An exposed β-strand poses a particular chemical problem. Its backbone amides and carbonyls can pair with another strand, but an incoming protein must displace water to reach them and accommodate the surrounding side chains. On the target here, a thioesterase from Acidimicrobiales, those surroundings mixed polar groups, hydrophobic patches and positive charges.

The target sequence was: MVCFDDAIESWMDFIGLGRPHREVHAVTTFSAQNHVTYVREVQEGANLKVTTQLLGFDWKRVHAIQVMWNVDENFIAATCEVMSLHVSEETRRVSEMDESAYSRLTEIWASHKELEVPDQVGQTMSVPGWPPSSP

The starting design, a 92-residue minibinder, was: SSAVKYLDLYYVDKNDFFRRVRLRVEADGRAEVLENAQVDIDEVGYDNFFAYAENVKTGRYTIKSGGRVVELTRAQAENVYRAFLEAVAANQ

The two are predicted to dock like this:
């Protein structure tokens, strides 16, 4: 679980919602839902890497899956499906992210929408109305 | 798994209010929604709204809610998920 905690913070930094941004704008980001799947055990000392794939987003939410890979043997060890919420500390409610974060997510989605969705993505999390347009 | 278990699971509704689904879970796996109510973010606390871990090989399930970690059998976990999703859907 610690590897996923580090990965989620790196993910937030990447999309422009990292700690420096949150402190300046009085924002917190909650990992509102997490579903961890332990797929396959790894040996002590295994080389692990966590990737993050965007599954959906809107002005208030970021839906992603993080995949922990055993790099040495090339298999999925675990996944963490997460729904992150943007929350204003001033209003104490879900709030909209700024345009720079939204634009970054839009760019990432253009790339990630072409990726195959891992089998571990369940039916319990969704961004309302996702995807935003009819195919 | 010999005792009744109680869980508080959280979600955000279509109007951006925080809500709590309170569930009773029987030893045999039966899950019943006791409450689906709007709550303040203070009740949700520091921990994640709903954190669930599933071990595919061992069939072990754990759920973290309200700062507690509760172990569930497969039947309990499946029924909790179903009841939670139904409660969320009913609030559309």

All structures were computed, and each mutation's effect was judged from a prediction of the interface, with nothing measured.

The binder's fourth strand paired with the target's backbone from A32 to Y38. On one flank, binder D16 and D42 formed salt bridges with target K60 and R92, amid contacts with target F30, R93 and V94. On the other, the binder's helix rested against target T124. Each mutant was made from, and compared with, the best design so far, called the template. Mutations always refer to the binder.

N15I/D16E/F84D had much lower predicted affinity than the starting design. D16, on the second strand, had paired with target K60 and lain against V94, while loop residue N15 and helix residue F84 only grazed the target. Glutamate keeps the charge but extends its reach, which may have strained the salt bridge. The mutant could not be placed reliably, however, and no single mutation could be blamed.

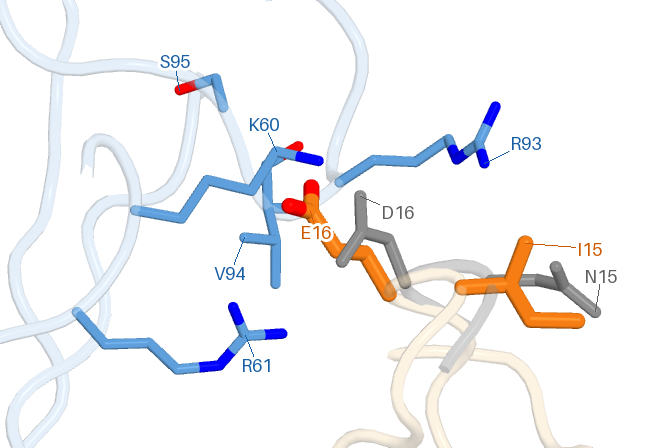
D16E and N15I laid onto the earlier design's pose near target K60, R93 and V94, with old side chains in gray, new ones in orange and target residues in blue. These views use one predicted model apiece and draw its polar contacts as dashes; only those that persist from model to model count as bonds in the text.

F50N made a far better predicted binder and became the template. On the pairing strand, both residues made backbone hydrogen bonds to target A32 and N34 and lay against Q33. A small amide plausibly suited that glutamine neighbor better than a phenyl ring did. Elsewhere, binder N48 gained a hydrogen bond to target N34, while binder E54 lost one to H35.

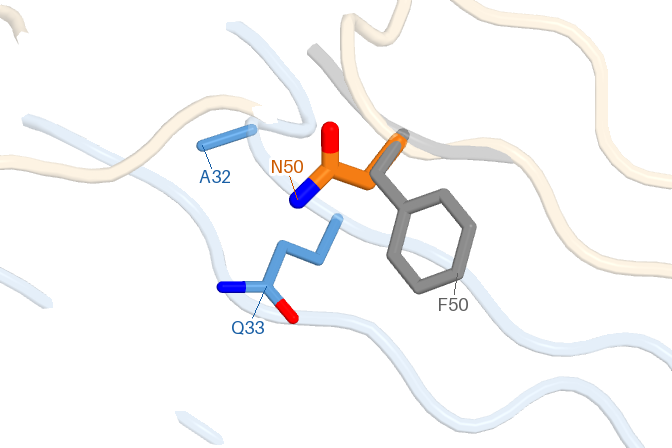
F50N beside target A32 and Q33.

With N50M, predicted affinity was lower. Methionine preserved the backbone pairing and the contact with target Q33, but hydrogen bonds from binder N48 to target N34 and from binder Y81 to target H35 disappeared. Asparagine had thus outperformed both an aromatic and a flexible nonpolar side chain, suggesting a preference for something compact and polar.

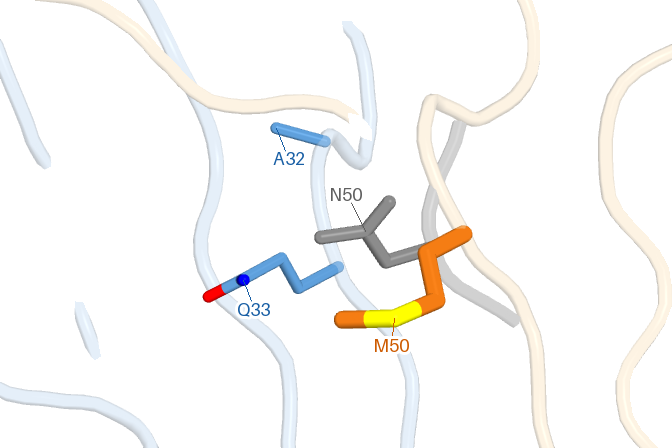
N50M beside target A32 and Q33.

N48Q/N50M/L85M was a much poorer predicted binder. In the loop before the pairing strand, Q48 kept the hydrogen bond to target N34 and reached S31, while M85 gave up the helix leucine's faint contact with target Q123 and T124. Binder Y81 again lost its bond to target H35. N50M had been unfavorable alone, and the further decline could not be divided between its companions.

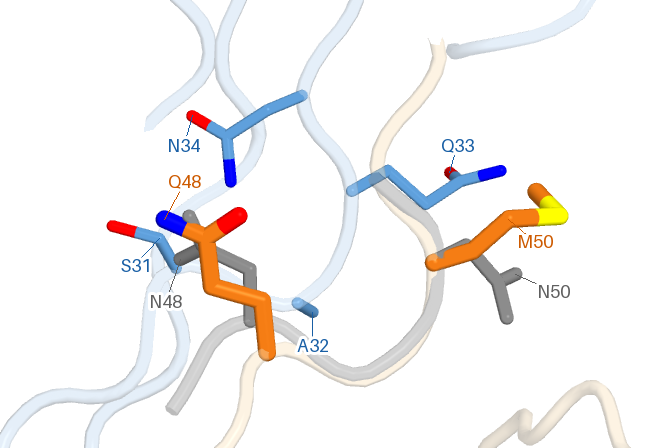
N50M and N48Q along target S31 to N34.

N48P/L85R raised predicted affinity and was adopted as the template. Proline surrendered the hydrogen bond to target N34 but settled against S31, Q33 and N34. Its ring restricts the backbone and may have steadied the loop leading into the strand. R85 made no lasting contact in this model, though replacing an exposed leucine with a charged residue could also have helped.

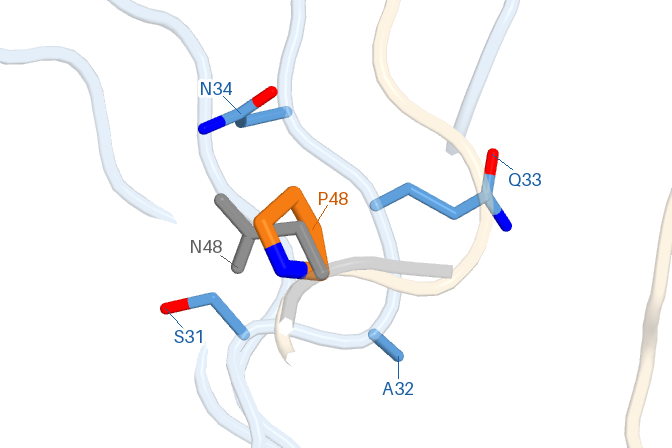
N48P beside target S31, Q33 and N34.

I41F/E54R/V56E gave a better predicted binder, and all three mutations were carried forward. Loop residue F41 stayed against target R92 but lacked the isoleucine's contact with F30. R54 kept the backbone bonds to target V36 and Y38. Just past the strand, E56 retained the contacts with target Y38 and V39 and added T37, perhaps through its longer reach. Binder Y52 also gained contact with target T124. The benefit could be assigned only to the set.

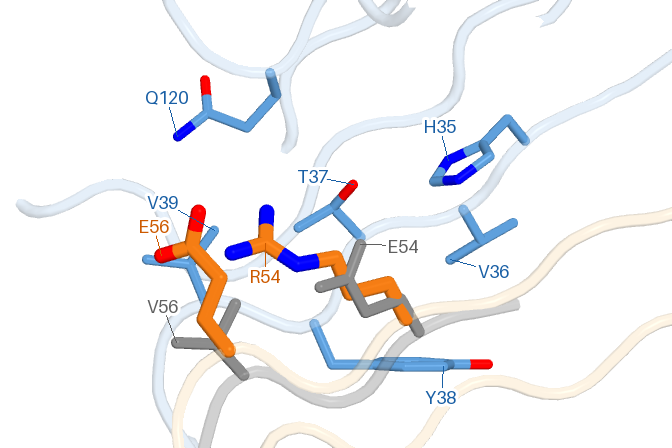
E54R and V56E along target H35 to V39.

Predicted affinity fell with Y46F. This loop tyrosine had touched target T28 and F30, whereas phenylalanine kept only T28. Hydrogen bonds from binder Y52 to target Q33 and from binder R85 to the backbone of target Q123, both present in the template, also vanished. The hydroxyl had no evident hydrogen-bond partner on the target, so it may have mattered by positioning the loop.

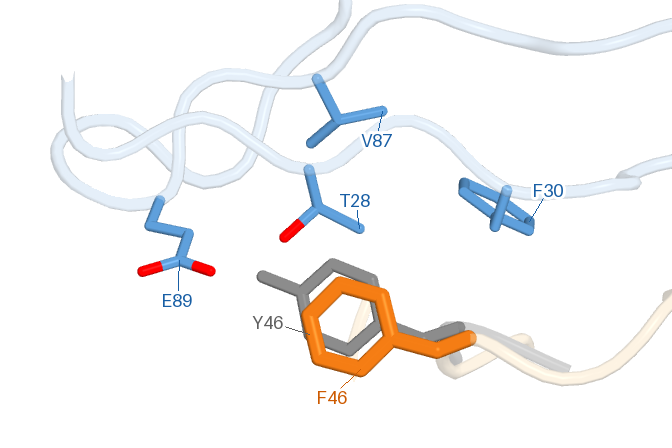
Y46F near target T28, F30, V87 and E89.

Y52W/F84N was a poorer predicted binder. From the middle of the pairing strand, Y52 had hydrogen-bonded to target Q33 and lain against H35 and T124. Tryptophan kept the backbone pairing and H35 but lost the other contacts, and binder N50 lost its own hydrogen bond to Q33. On the helix, N84 gave up only a glancing contact. The lost interactions pointed toward position 52, although this pair could not isolate it.

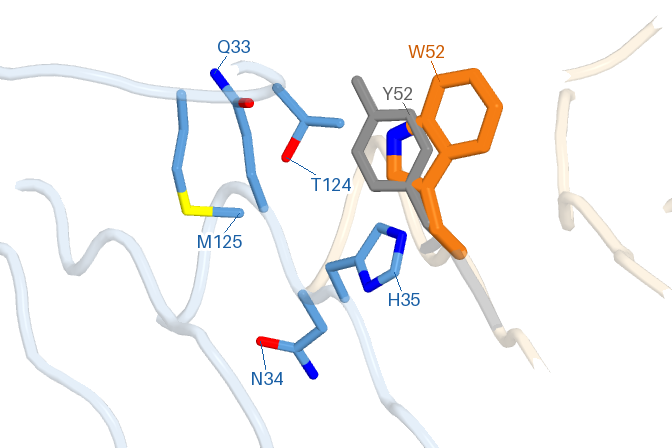
Y52W among target Q33, H35 and T124.

F17W left predicted affinity essentially unchanged, and the template was retained. Both rings, on the second strand, lay against target R93. Aromatic faces suit an arginine side chain, and the larger one apparently found nothing more to engage.

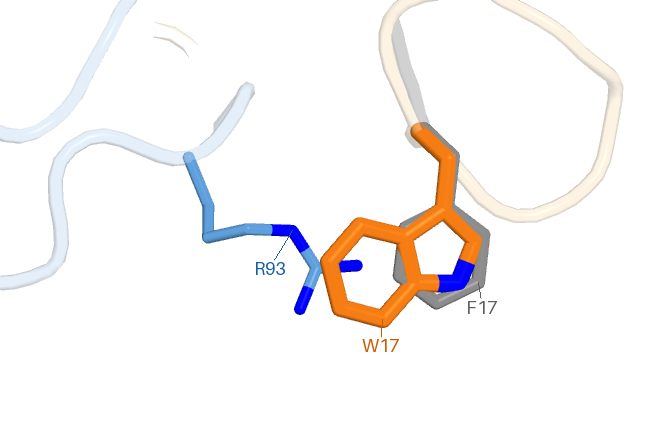
F17W against target R93.

F18Y/A51D was about as good a predicted binder as the template and was not adopted. On the second strand, Y18 traded phenylalanine's contact with target L85 for a hydrogen bond to the backbone of target R92, possibly an even exchange. D51, on the pairing strand, only brushed target N34, as alanine had.

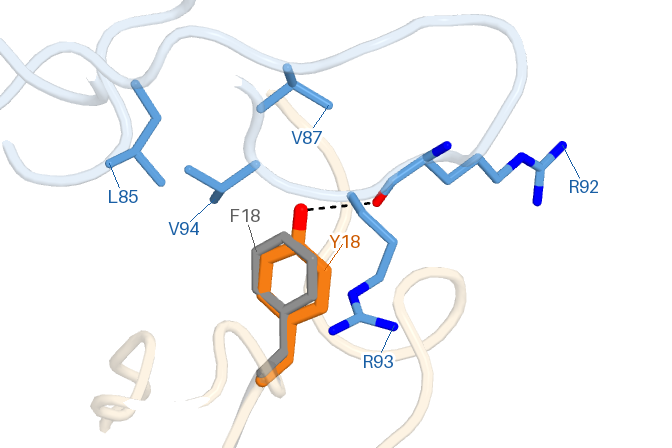
F18Y near target L85, V87 and R92.

For F17Y/F49Q/V88A, predicted affinity was far lower. Y17 still met target R93, and binder position 88 had no persistent contact either way. The clearest change was just before the pairing strand, where F49 had lain against target A32 and Q33 and bonded to the A32 backbone. Q49 bonded to the S31 backbone instead, and binder N50 lost its pairing with A32. Disruption of this end of the sheet was a plausible cause, though F49Q was not tested alone.

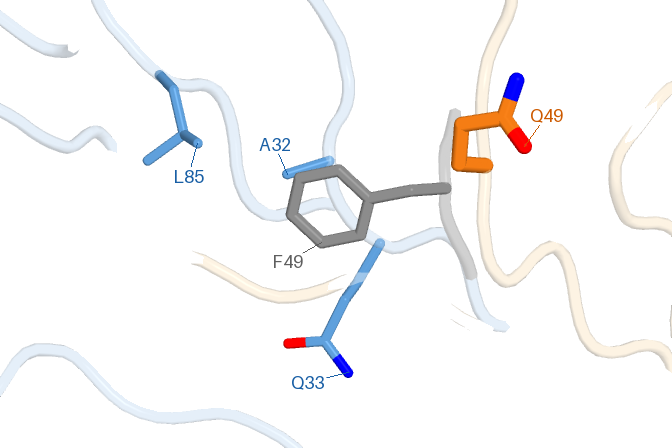
F49Q near target A32, Q33 and L85.

Y52W by itself produced a much poorer predicted binder. Backbone pairing with target N34 and V36 survived, as did contact with H35, but the bond to Q33 and the contact with T124 were lost. Binder N50 also released Q33, and binder V12 and F18 left target L85. The bulkier indole apparently could not reproduce the fit of tyrosine and its hydroxyl. The contacts did not explain why the decline had been milder alongside F84N.

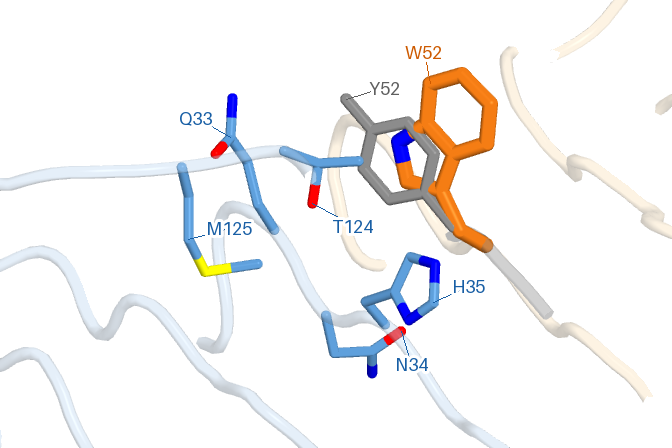
Y52W beside target Q33, H35 and T124.

Y81Q lowered predicted affinity. From the helix, tyrosine had hydrogen-bonded to target H35 and rested on T124, whereas glutamine merely skimmed T124. Although an amide can form hydrogen bonds, it probably lacked the reach and broad surface to serve both partners.

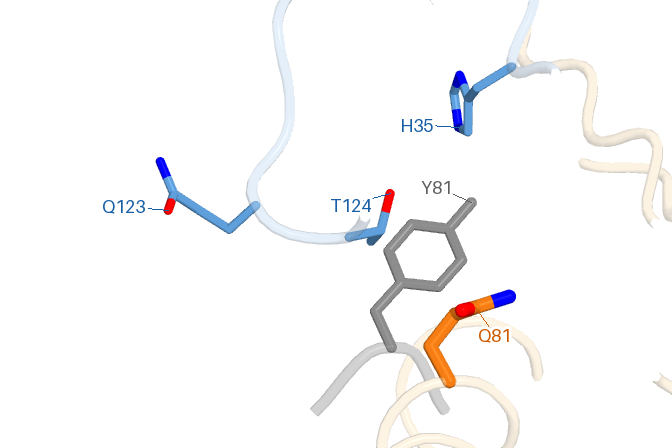
Y81Q near target H35, Q123 and T124.

Y52S/N55A/R85T was far poorer as a predicted binder. S52 kept the backbone pairing and hydrogen-bonded to target H35, but no longer reached Q33 or T124. T85 lost the arginine's bond to the backbone of target Q123, while binder position 55 stayed marginal to Y38. Shortening side chains on both strand and helix likely loosened this flank, in proportions that remained unknown.

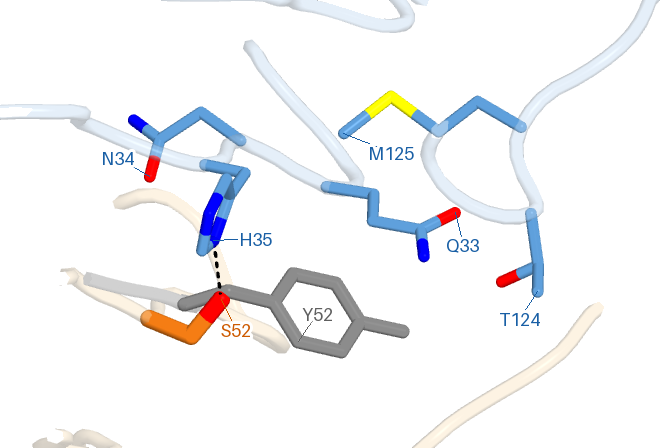
Y52S among target Q33, H35 and T124.

D16Y/A51G/N55E sharply reduced predicted affinity, and the model found no trustworthy arrangement of the complex. Tyrosine could not replace the charge with which D16 had paired with target K60, and glycine tends to destabilize strands. Either might have mattered, as might the new charge at position 55, although binder A51 and N55 had made only slight contact with the target.

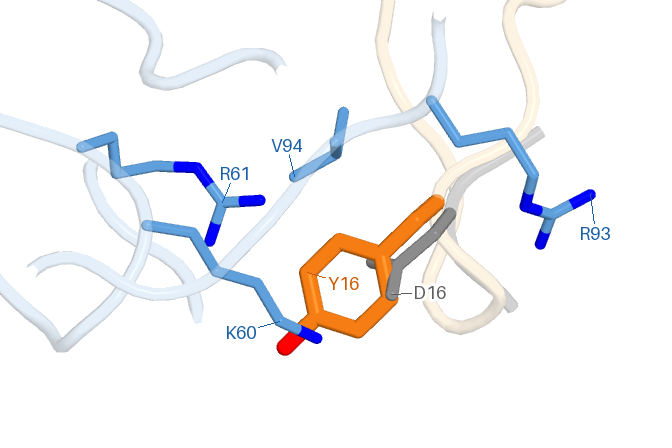
D16Y laid onto the earlier design's pose near target K60, R61, R93 and V94.

Y10F/A53Q/N55T also made a much poorer predicted binder. F10, on the first strand, remained at the fringe of target Q33. On the pairing strand, Q53 came against target Y38, which T55 only grazed. Farther away, binder V12 and F18 lost target L85, and binder Y46 lost F30. The local contacts did not explain so large a decline, and the added contact with Y38 did not prevent it.

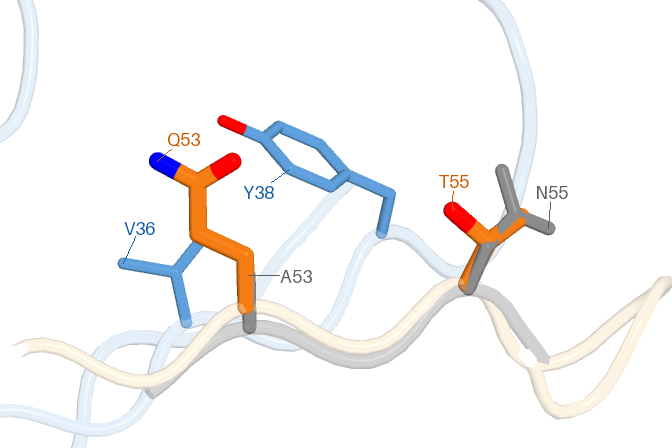
A53Q and N55T beside target V36 and Y38.

Predicted affinity was much lower for N36T/Y52W. Binder position 36, on the third strand, had no stable contact with the target as either residue. W52 again lacked the tyrosine's links to target Q33 and T124. The result resembled Y52W alone, so the tryptophan was probably sufficient to account for it.

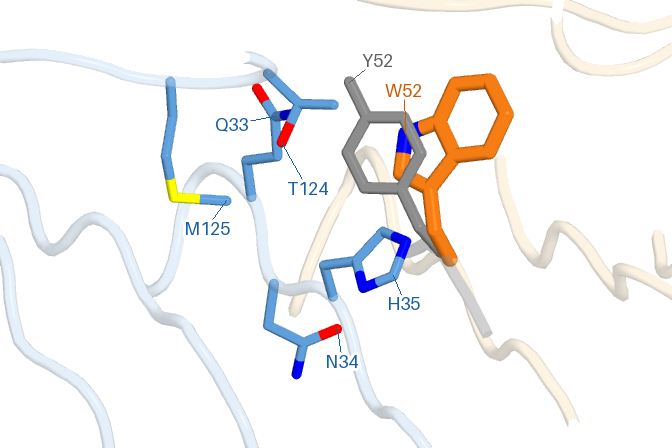
Y52W near target Q33, H35 and T124, in the N36T/Y52W mutant.

Y52W/Y81Q yielded a far poorer predicted binder. W52 lost target Q33 and T124, and Q81 retained only faint contact with H35 and T124. Each mutation had been unfavorable alone, and together they removed both tyrosines that converged on this patch, with no sign of compensation.

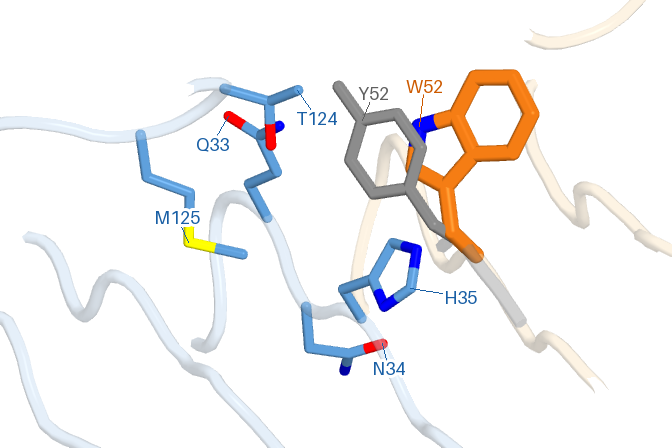
Y52W near target Q33, H35 and T124, in the Y52W/Y81Q mutant.

With D16G/F49Q, predicted affinity dropped steeply, and the binder's placement was too uncertain to assign contacts. Glycine removed the carboxylate that had met target K60, and glutamine replaced the ring that had covered A32 and Q33. Both positions had figured in earlier unfavorable combinations, but their separate effects stayed unresolved.

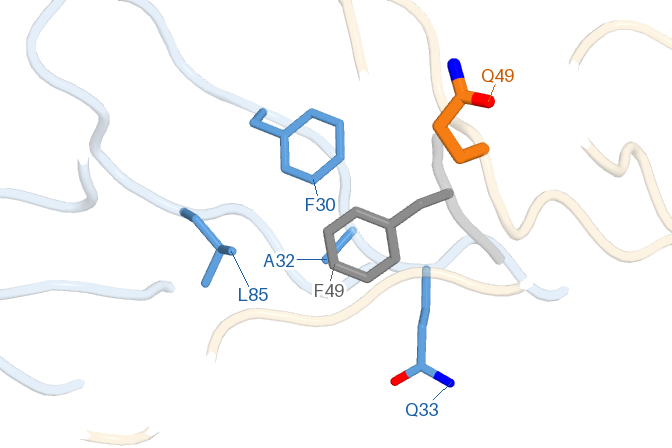
F49Q near target F30, A32, Q33 and L85.

The best design overall carried I41F/N48P/F50N/E54R/V56E/L85R. It was a far better predicted binder than the start, with a confidently modelled interface.

Its sequence was: SSAVKYLDLYYVDKNDFFRRVRLRVEADGRAEVLENAQVDFDEVGYDPFNAYARNEKTGRYTIKSGGRVVELTRAQAENVYRAFREAVAANQ

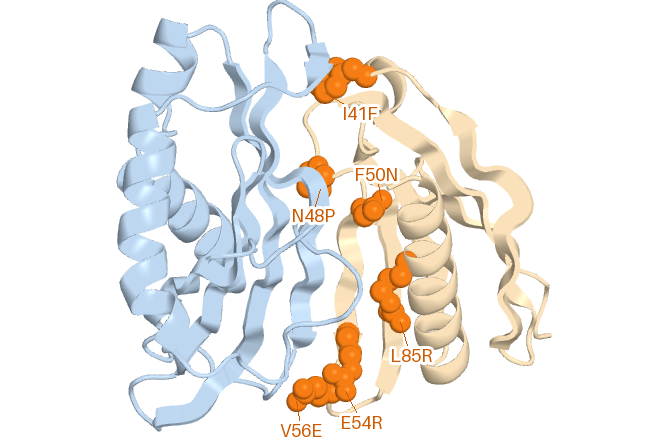
The final complex, with the target in pale blue, the binder in pale orange and side chains that differ from the start as orange spheres.

Taken together, the predictions favored a binder strand paired with the target's backbone from A32 to Y38, through binder positions 49, 50, 52, 54 and 56. Pairing alone was not enough, since several poorer predicted binders preserved it. Single mutations gave the firmest preferences: a small polar asparagine at 50 beside target Q33, tyrosine at 52 spanning Q33, H35 and T124, tyrosine at 81 reaching H35 and T124, and tyrosine at 46 against T28 and F30. Binder position 17 accepted either phenylalanine or tryptophan against target R93.

Less directly, the predictions favored keeping binder D16 opposite target K60 and binder F49 over target A32 and Q33. Binder P48 and R85 were supported only as a pair, and F41, R54 and E56 only as a trio, while the salt bridge from binder D42 to target R92 went untested. The predictions disfavored large nonpolar side chains at binder position 50, tryptophan at 52, glutamine at 81 and removal of the hydroxyl at 46.